# Exploring a nanobody's interface with a bacterial peptidase A2 domain protein

The surface this nanobody covered was a patch of loops and strand residues on a bacterial peptidase A2 domain-containing protein. It mixed charged and polar side chains with a few nonpolar ones. Every structure and binding outcome here was computed, with nothing measured at the bench.

Target: MGRVRTDIKVNGKKCWTLFDSGAENTYVRQEVACPLSPQKLPKTIKSHLGGKAHKITHSCRLDAIVEGKWVMVDAYIIDEIGFDKKKRQPYDILFGARAMQQWGMELNLKKEKVELPYYPEEFMEF

Starting nanobody: EVQLVESGGGVVQPGGSLRLSCVASRIGYRLNYVAWYRQTPGNQRDWLATIFPDGIGNYADSVKGRFTVSRDNAKNTVYLQMNSLRPEDTALYYCRDLVRDYWGQGTLVTVSS

Predicted structure:
């Protein structure tokens, strides 16, 4: 669907992030995942990403600041996500559609920005 | 400042085995979350294996079944056991601490007749 690239903050550090509405799940590159307390999955998961099969053995909780707003999502730890040739660096995070929906995010493709018009300032449980 | 030190590289015939070791230069720095890479001239470093803090290894498809990553906590050492070596495994091998992003200088492995 659409892609936007921007830094997000994870424990105060910038992480080069691909927001991709065509990917359901969120992934963190293993080199960035240490402060995220990697946890072993009960079974190995296969993920096809970037035309390559990846074996996923661990996950983490990703706490991040996106456009000044705190979010938390479950993420899989992966060996590689891809390389941004224009920025000359790897993607640290692939931020997926499920997480964007959870936190009320939309991609503004024209402005190349992530917007949070539906960020949940409170939860209504009736 | 901490540097990692690889050792155990050398020349081996095809089908042979080598065990690489990775230690930290500073006593007291615990190796806990470590990855192995290799590099041939003119190419980027390729990821091979990672040992996670829980001791579980994950492997690139190119080395799965032939390479094993392990850790000896008493010696504070991470190992890469390489079996069934092929000429295409010839490379400079690096360990990397993923906690603080420390690297070693590499150890050369040459697989040739």
């Amino acid at each position: 669907m659409g892609r936007v690239r921007t830094d997000i903050k994870v424990n105060g550090k910038k992480c080069w992030t691909l927001f991709d509405s065509g990917a359901e799940n969120t992934y963190v590159r293993q080199e960035v995942a240490c402060p995220l307390s990697p946890q072993k999955l009960p079974k190995t998961i296969k993920s096809h990403l970037g035309g390559k099969a990846h074996k996923i053995t661990h996950s983490c909780r990703l706490d991040a600041i996106v456009e000044g707003k705190w979010v938390m999502v479950d993420a899989y730890i992966i060996d590689e996500i891809g390389f941004d040739k224009k920025k000359r660096q790897p993607y640290d995070i692939l931020f997926g559609a499920r997480a964007m929906q959870q936190w009320g995010m939309e991609l503004n493709l024209k402005k190349e920005k992530v917007e949070l018009p539906y960020y949940p300032e409170e939860f209504m449980e009736f | 400042e901490v540097q990692l030190v690889e050792s155990g590289g050398g020349v081996v015939q095809p089908g042979g085995s080598l065990r690489l070791s990775c230690v930290a230069s500073r006593i007291g720095y615990r190796l806990n979350y470590v990855a192995w890479y290799r590099q041939t001239p003119g190419n980027q470093r390729d990821w091979l294996a990672t040992i996670f803090p829980d001791g579980i290894g994950n492997y690139a498809d190119s080395v799965k079944g032939r390479f094993t990553v392990s850790r000896d906590n008493a010696k504070n050492t991470v190992y890469l056991q390489m079996n069934s070596l092929r000429p295409e495994d010839t490379a400079l091998y690096y360990c990397r601490d993923l906690v603080r992003d420390y690297w070693g200088q590499g150890t050369l492995v040459t697989v040739s007749s």

Numbering runs sequentially along each chain and follows no antibody scheme. Each mutant was built on and compared with the parent, meaning the best design up to that point. Substitutions always belong to the binder.

## 1. Arg96Lys + Leu98Arg + Val99Ile

In CDR3, Arg96 formed a salt bridge with target Glu31 while lying near the like-charged Arg29. Leu98 rested against Glu31, and Val99 against target Cys34.

The short version for this mutant: likely worse binding. No dependable pose emerged. Lysine kept the charge at position 96, but may not have reproduced arginine's reach and geometry.

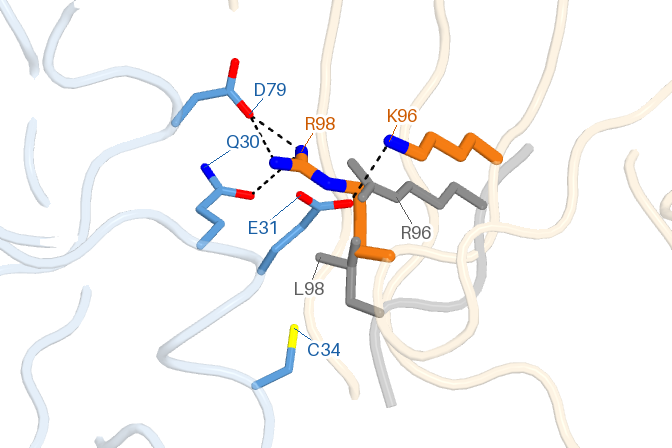
Leu98Arg and Arg96Lys near target Gln30, Glu31 and Cys34, with old side chains gray, new ones orange and target residues blue. Each close-up shows one of several predicted models, with close polar atoms joined by dashes; a bond that most other predictions lack is treated as absent in the text.

## 2. Tyr33Val + Phe52Ser + Ile56Glu

Tyr33 in CDR1 hydrogen-bonded to the backbone of target Gln30 and lay against Cys34 and Pro38. In CDR2, Phe52 touched target Pro38, His58 and Ile77, while Ile56 touched Lys40 and His58.

The complex was predicted to be looser than the parent's, and its arrangement was uncertain. Removing two aromatic rings probably cost much of the nonpolar contact.

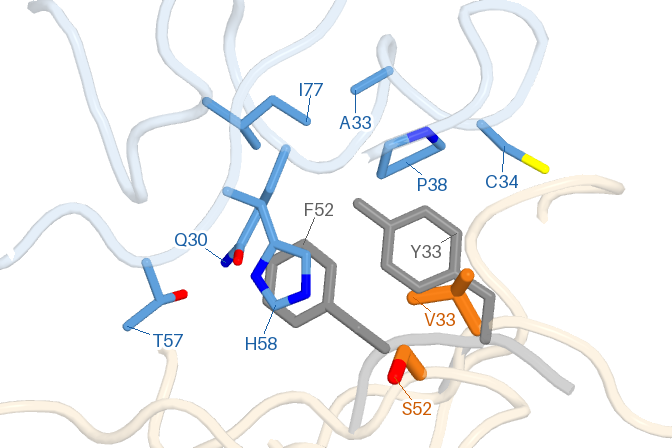
Tyr33Val and Phe52Ser overlaid on the parent's pose, near target Cys34, Pro38 and His58.

## 3. Thr50Gln + Asp54Ser + Ile56Leu

In CDR2, Thr50 hydrogen-bonded to target Gln30 and Asp54 to target His58. Ile56 sat against His58 and Lys40.

Predicted affinity fell, and the mutant could not be placed reliably. Serine may have been a poor stand-in for the carboxylate facing the histidine.

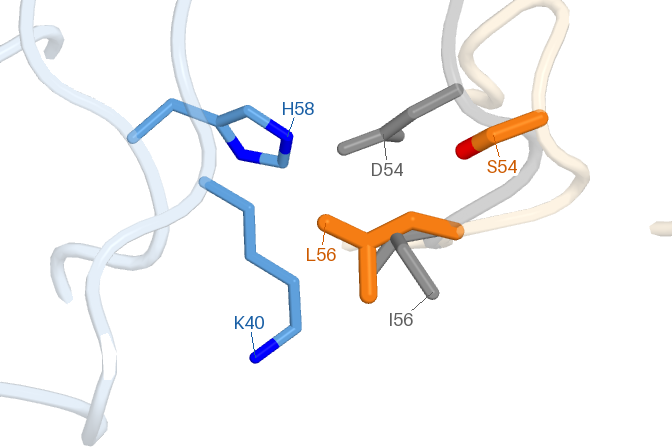
Asp54Ser and Ile56Leu overlaid on the parent's pose, beside target Lys40 and His58.

## 4. Asp54Phe + Ile56Met + Leu98Trp

Asp54 and Ile56 both contacted target His58, and Leu98 contacted target Glu31.

Engagement with the target likely faded, leaving no trustworthy pose. Phenylalanine could not keep Asp54's hydrogen bond, and the added bulk may have been hard to accommodate.

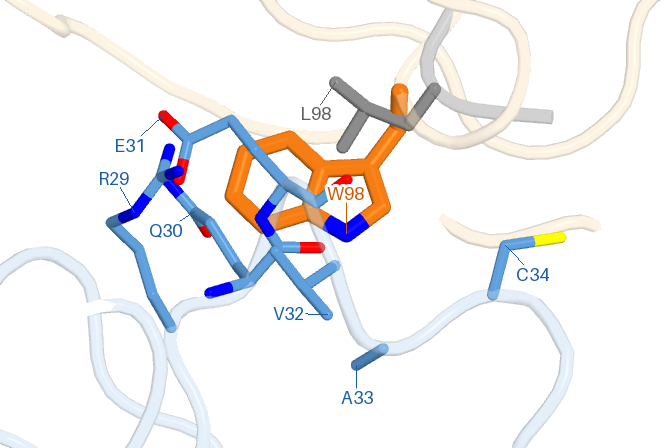
Leu98Trp overlaid on the parent's pose, near target Gln30, Glu31 and Cys34.

## 5. Phe52Leu + Ile56Asp + Leu98Met

Phe52 spanned target Pro38, His58 and Ile77. Ile56 met target Lys40 and His58, and Leu98 met Glu31.

With these substitutions, the binder was expected to underperform the parent. Its placement was unresolved. An acid near Lys40 looks attractive, but like Glu56 earlier it came with the loss of Phe52's ring, which could have masked any benefit.

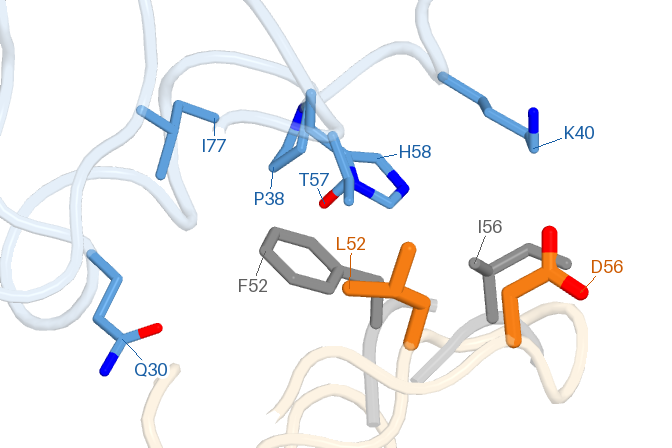
Phe52Leu and Ile56Asp overlaid on the parent's pose, near target Pro38, Lys40 and His58.

## 6. Tyr33Lys + Thr50Lys + Ile56Val

Tyr33 and Thr50 each hydrogen-bonded to target Gln30, while Ile56 leaned on target Lys40 and His58.

The prediction in brief: worse binding, with no settled pose. Burying two lysines against largely uncharged residues would plausibly be costly.

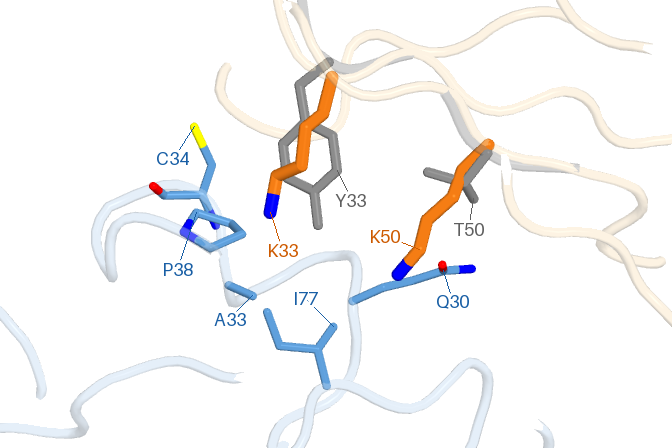
Tyr33Lys and Thr50Lys overlaid on the parent's pose, near target Gln30, Cys34 and Pro38.

## 7. Tyr33Trp + Ile56Thr + Val99Thr

Tyr33 reached target Gln30, Cys34 and Pro38. Ile56 touched target Lys40 and His58, and Val99 touched Cys34.

This complex was likely no tighter or looser than the parent's, so the starting design stayed. Trp33 covered target Ala33, Cys34 and Pro38 but lacked the Gln30 hydrogen bond. Thr56 hydrogen-bonded to Lys40 and touched target Thr57 and His58, while Thr99 only grazed Cys34. Phe52 lost Pro38 and Ile77, and Asp54 lost its packing against His58. Gains and losses apparently cancelled.

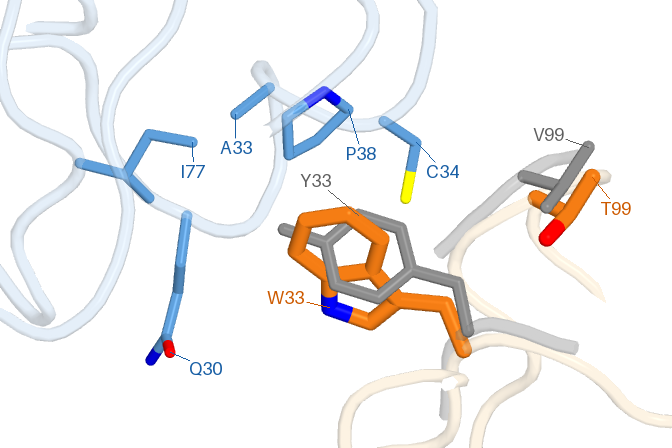
Tyr33Trp and Val99Thr near target Ala33, Cys34 and Pro38.

## 8. Thr50Leu + Ile56Thr + Leu98Tyr

Thr50 hydrogen-bonded to target Gln30, Ile56 lay against target Lys40 and His58, and Leu98 touched only Glu31.

Predicted affinity rose sharply, and this mutant became the parent. Leu50 traded the hydrogen bond for close contact with Gln30. Thr56 again hydrogen-bonded to Lys40 and touched target Thr57 and His58. Tyr98 spread across target Gln30, Glu31 and Cys34. The gain came despite Tyr33 losing its Gln30 hydrogen bond and Phe52 losing Pro38 and Ile77.

Polar side chains like glutamine and glutamate also have methylene groups that a leucine or a ring can cover, which may explain the improvement. No substitution was tested alone, however.

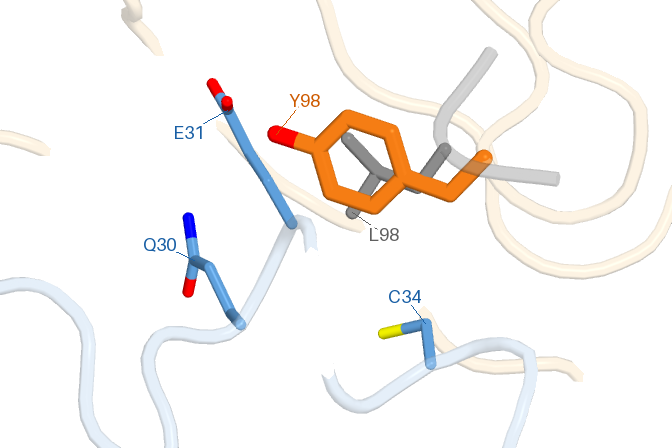
Leu98Tyr beside target Gln30, Glu31 and Cys34.

## 9. Leu50Tyr + Phe52Leu + Arg96Ile

In the new parent, Leu50 rested on target Gln30 and Phe52 on target His58. Arg96 just brushed Glu31.

Predicted engagement faded badly, and no reliable pose remained. Tyrosine may have crowded position 50, while the other substitutions removed a ring beside the histidine and a positive charge beside the glutamate.

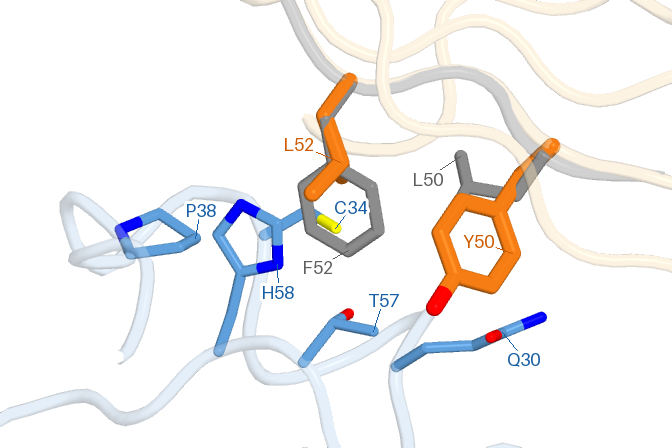
Leu50Tyr and Phe52Leu overlaid on the parent's pose, near target Gln30 and His58.

## 10. Tyr33Trp + Gly57Thr + Val99Thr

Tyr33 lay against target Cys34 and Pro38. Gly57 in CDR2 scarcely reached target Lys55, and Val99 scarcely reached target Pro35.

Carrying this set, the binder was expected to outbind the parent, and it took the parent's place. Trp33 covered target Ala33, Cys34, Pro38 and Ile77. The binder's Thr57 made a backbone hydrogen bond to Lys55, and its Asn58 settled against that lysine too. Thr99 grazed Cys34, which Tyr98 no longer contacted.

The broader ring and the hold on Lys55 probably helped. Trp33 and Thr99 had also appeared in the neutral mutant 7, but the different background prevents crediting Gly57Thr alone.

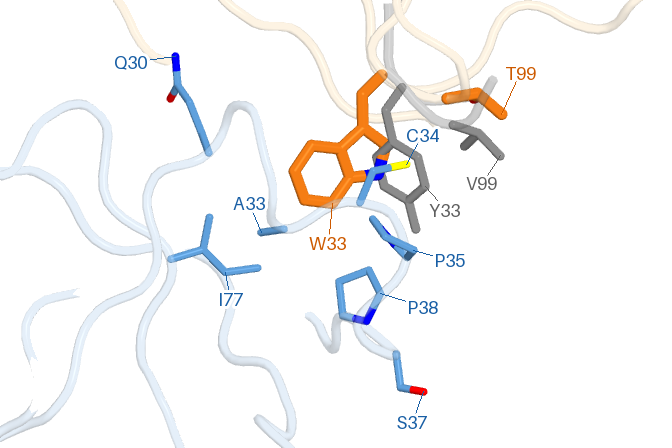
Tyr33Trp and Val99Thr near target Ala33, Cys34, Pro38 and Ile77.

## 11. Asn58Arg + Arg96Ser + Tyr98Asp

Asn58 touched target Lys55 and Arg96 touched target Glu31. Tyr98 lay across Gln30 and Glu31, now with a hydrogen bond to Gln30.

In short, binding was likely far worse. The pose was uncertain, but repulsion is a reasonable suspect, with arginine placed by a lysine and aspartate by a glutamate.

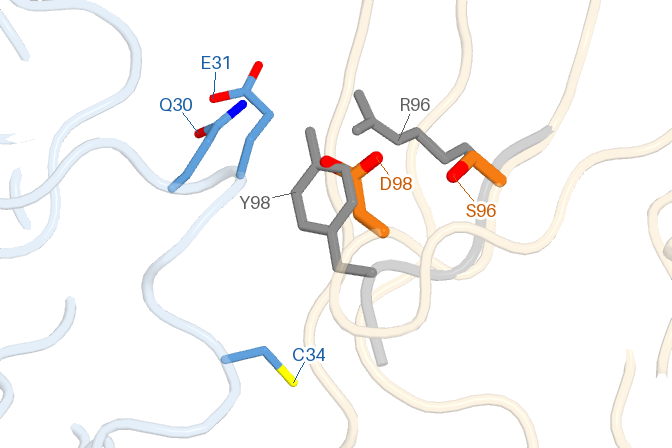
Tyr98Asp and Arg96Ser overlaid on the parent's pose, near target Gln30 and Glu31.

## 12. Trp33Phe + Thr57Ile + Tyr98Asp

Trp33 covered target Ala33, Cys34, Pro38 and Ile77. The binder's Thr57 held target Lys55 through a backbone hydrogen bond, and Tyr98 engaged Gln30 and Glu31.

The modelled complex was much looser than the parent's, and the binder shifted. Phe33 kept only Cys34, while neither Ile57 nor Asp98 held a consistent contact. Phe52 regained Pro38, but Thr56 lost target Thr57 and Asn58 lost Lys55. Shrinking both large aromatics probably left too little surface to anchor the pose.

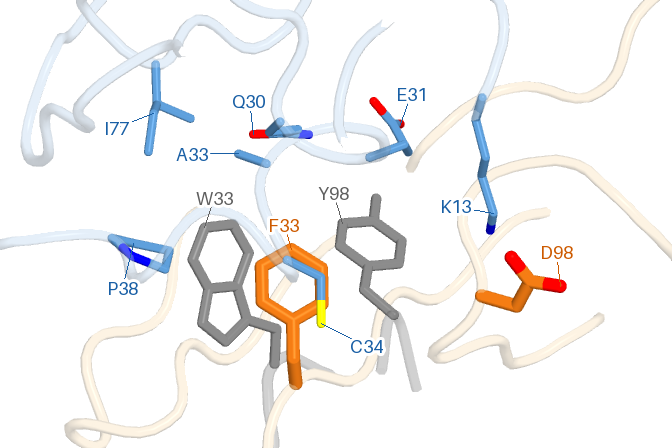
Trp33Phe and Tyr98Asp near target Gln30, Glu31, Cys34 and Pro38.

## 13. Asn32Asp + Asp54Asn + Asn58Asp

Asn32 in CDR1 skimmed target Cys34, Asp54 hydrogen-bonded to target His58, and Asn58 touched target Lys55.

Predicted affinity fell steeply, with no credible pose. These swaps preserved size, so the rearranged charges may have mattered, but the contacts do not explain so large a drop.

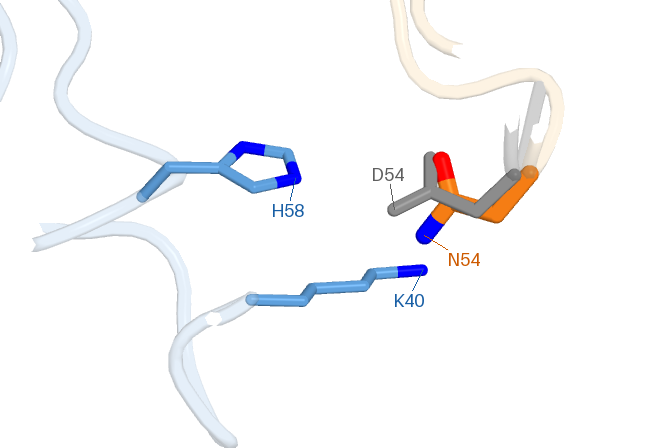
Asp54Asn overlaid on the parent's pose, beside target Lys40 and His58.

## 14. Phe52Leu + Asp54Pro + Asn58Gly

Phe52 and Asp54 both engaged target His58, and Asn58 lay against target Lys55.

Engagement likely weakened a great deal, and the binder's position was unclear. Both contacts with the histidine were disturbed, and proline and glycine may also have reshaped CDR2.

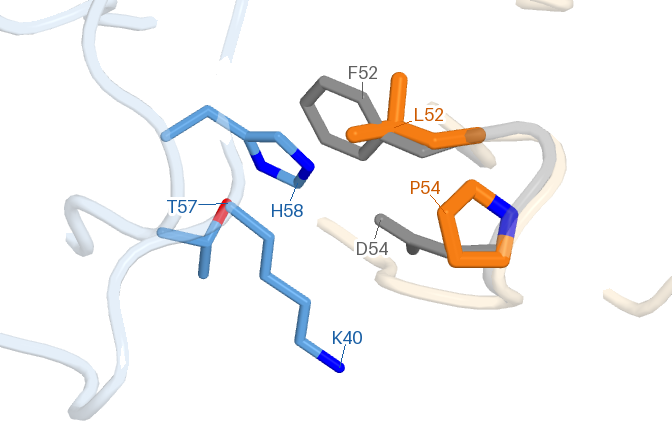
Phe52Leu and Asp54Pro overlaid on the parent's pose, near target Lys40, Thr57 and His58.

## 15. Leu50Ser + Thr56Ser + Arg96Lys

Leu50 touched target Gln30 and Arg96 touched Glu31. Thr56 hydrogen-bonded to target Lys40 and contacted target Thr57 and His58.

So modified, the binder was predicted to trail the parent by a wide margin, and it found no convincing pose. Serine kept a hydroxyl at position 56, but both serines gave up carbon surface that probably helped the fit.

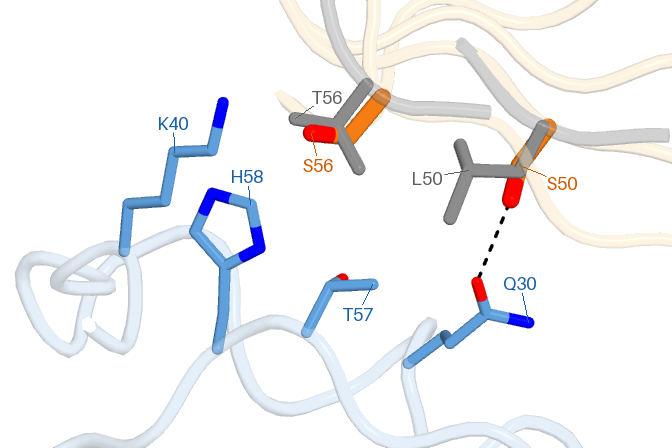
Thr56Ser and Leu50Ser near target Gln30, Lys40, Thr57 and His58.

## 16. Leu50Glu + Asp54Asn + Asn58Phe

Leu50 rested on target Gln30, Asp54 hydrogen-bonded to target His58, and Asn58 touched target Lys55.

The short version: likely much worse binding, with no dependable pose. Glutamate may have buried a charge where leucine had fitted, and Asp54's charge was gone again.

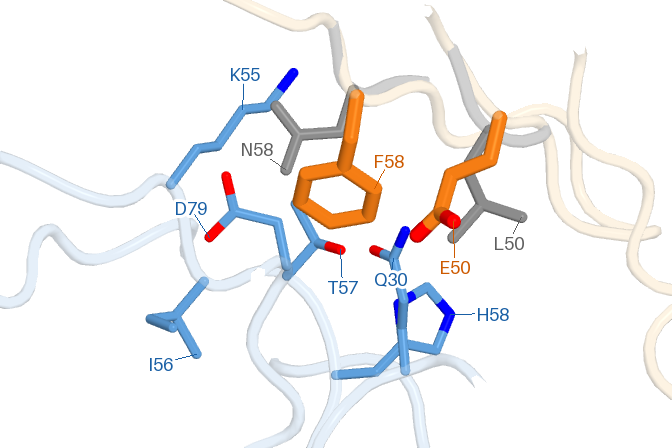
Leu50Glu and Asn58Phe overlaid on the parent's pose, near target Gln30, Lys55 and Asp79.

## What this target wants from a binder

The best design was mutant 10, carrying Tyr33Trp + Thr50Leu + Ile56Thr + Gly57Thr + Leu98Tyr + Val99Thr. It was predicted to bind far better than the start, with moderate confidence in the modelled interface.

Final nanobody: EVQLVESGGGVVQPGGSLRLSCVASRIGYRLNWVAWYRQTPGNQRDWLALIFPDGTTNYADSVKGRFTVSRDNAKNTVYLQMNSLRPEDTALYYCRDYTRDYWGQGTLVTVSS

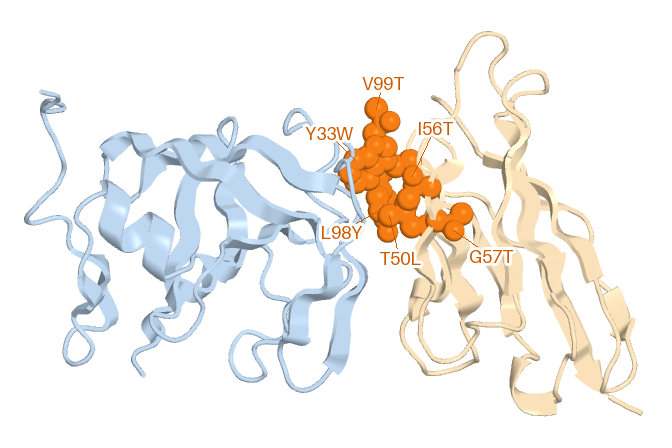
The final complex, with the target pale blue, the binder pale orange and the side chains that differ from the start as orange spheres.

The predictions favored broad aromatic cover: the binder's Trp33 over target Ala33, Cys34, Pro38 and Ile77, and Tyr98 across target Gln30 and Glu31. Leu50 added a medium-sized nonpolar side chain against Gln30, and Arg96 stayed beside Glu31. Two framework residues were never varied: Tyr37, which hydrogen-bonded to Glu31, and Trp47, which touched target Gln30 and Asp79.

Along CDR2, the predictions favored a ring at position 52 and aspartate at 54 for target His58. They also favored threonine at 56, offering a hydroxyl to target Lys40 and a methyl for packing, with the binder's Thr57 and Asn58 alongside target Lys55. Position 99 made little contact.

They disfavored mutants that shrank the aromatics, put a charge at 50, placed like charges together, or replaced Phe52, Asp54, Asn58 or Arg96. Because every mutant combined three substitutions, these preferences are inferences from combinations.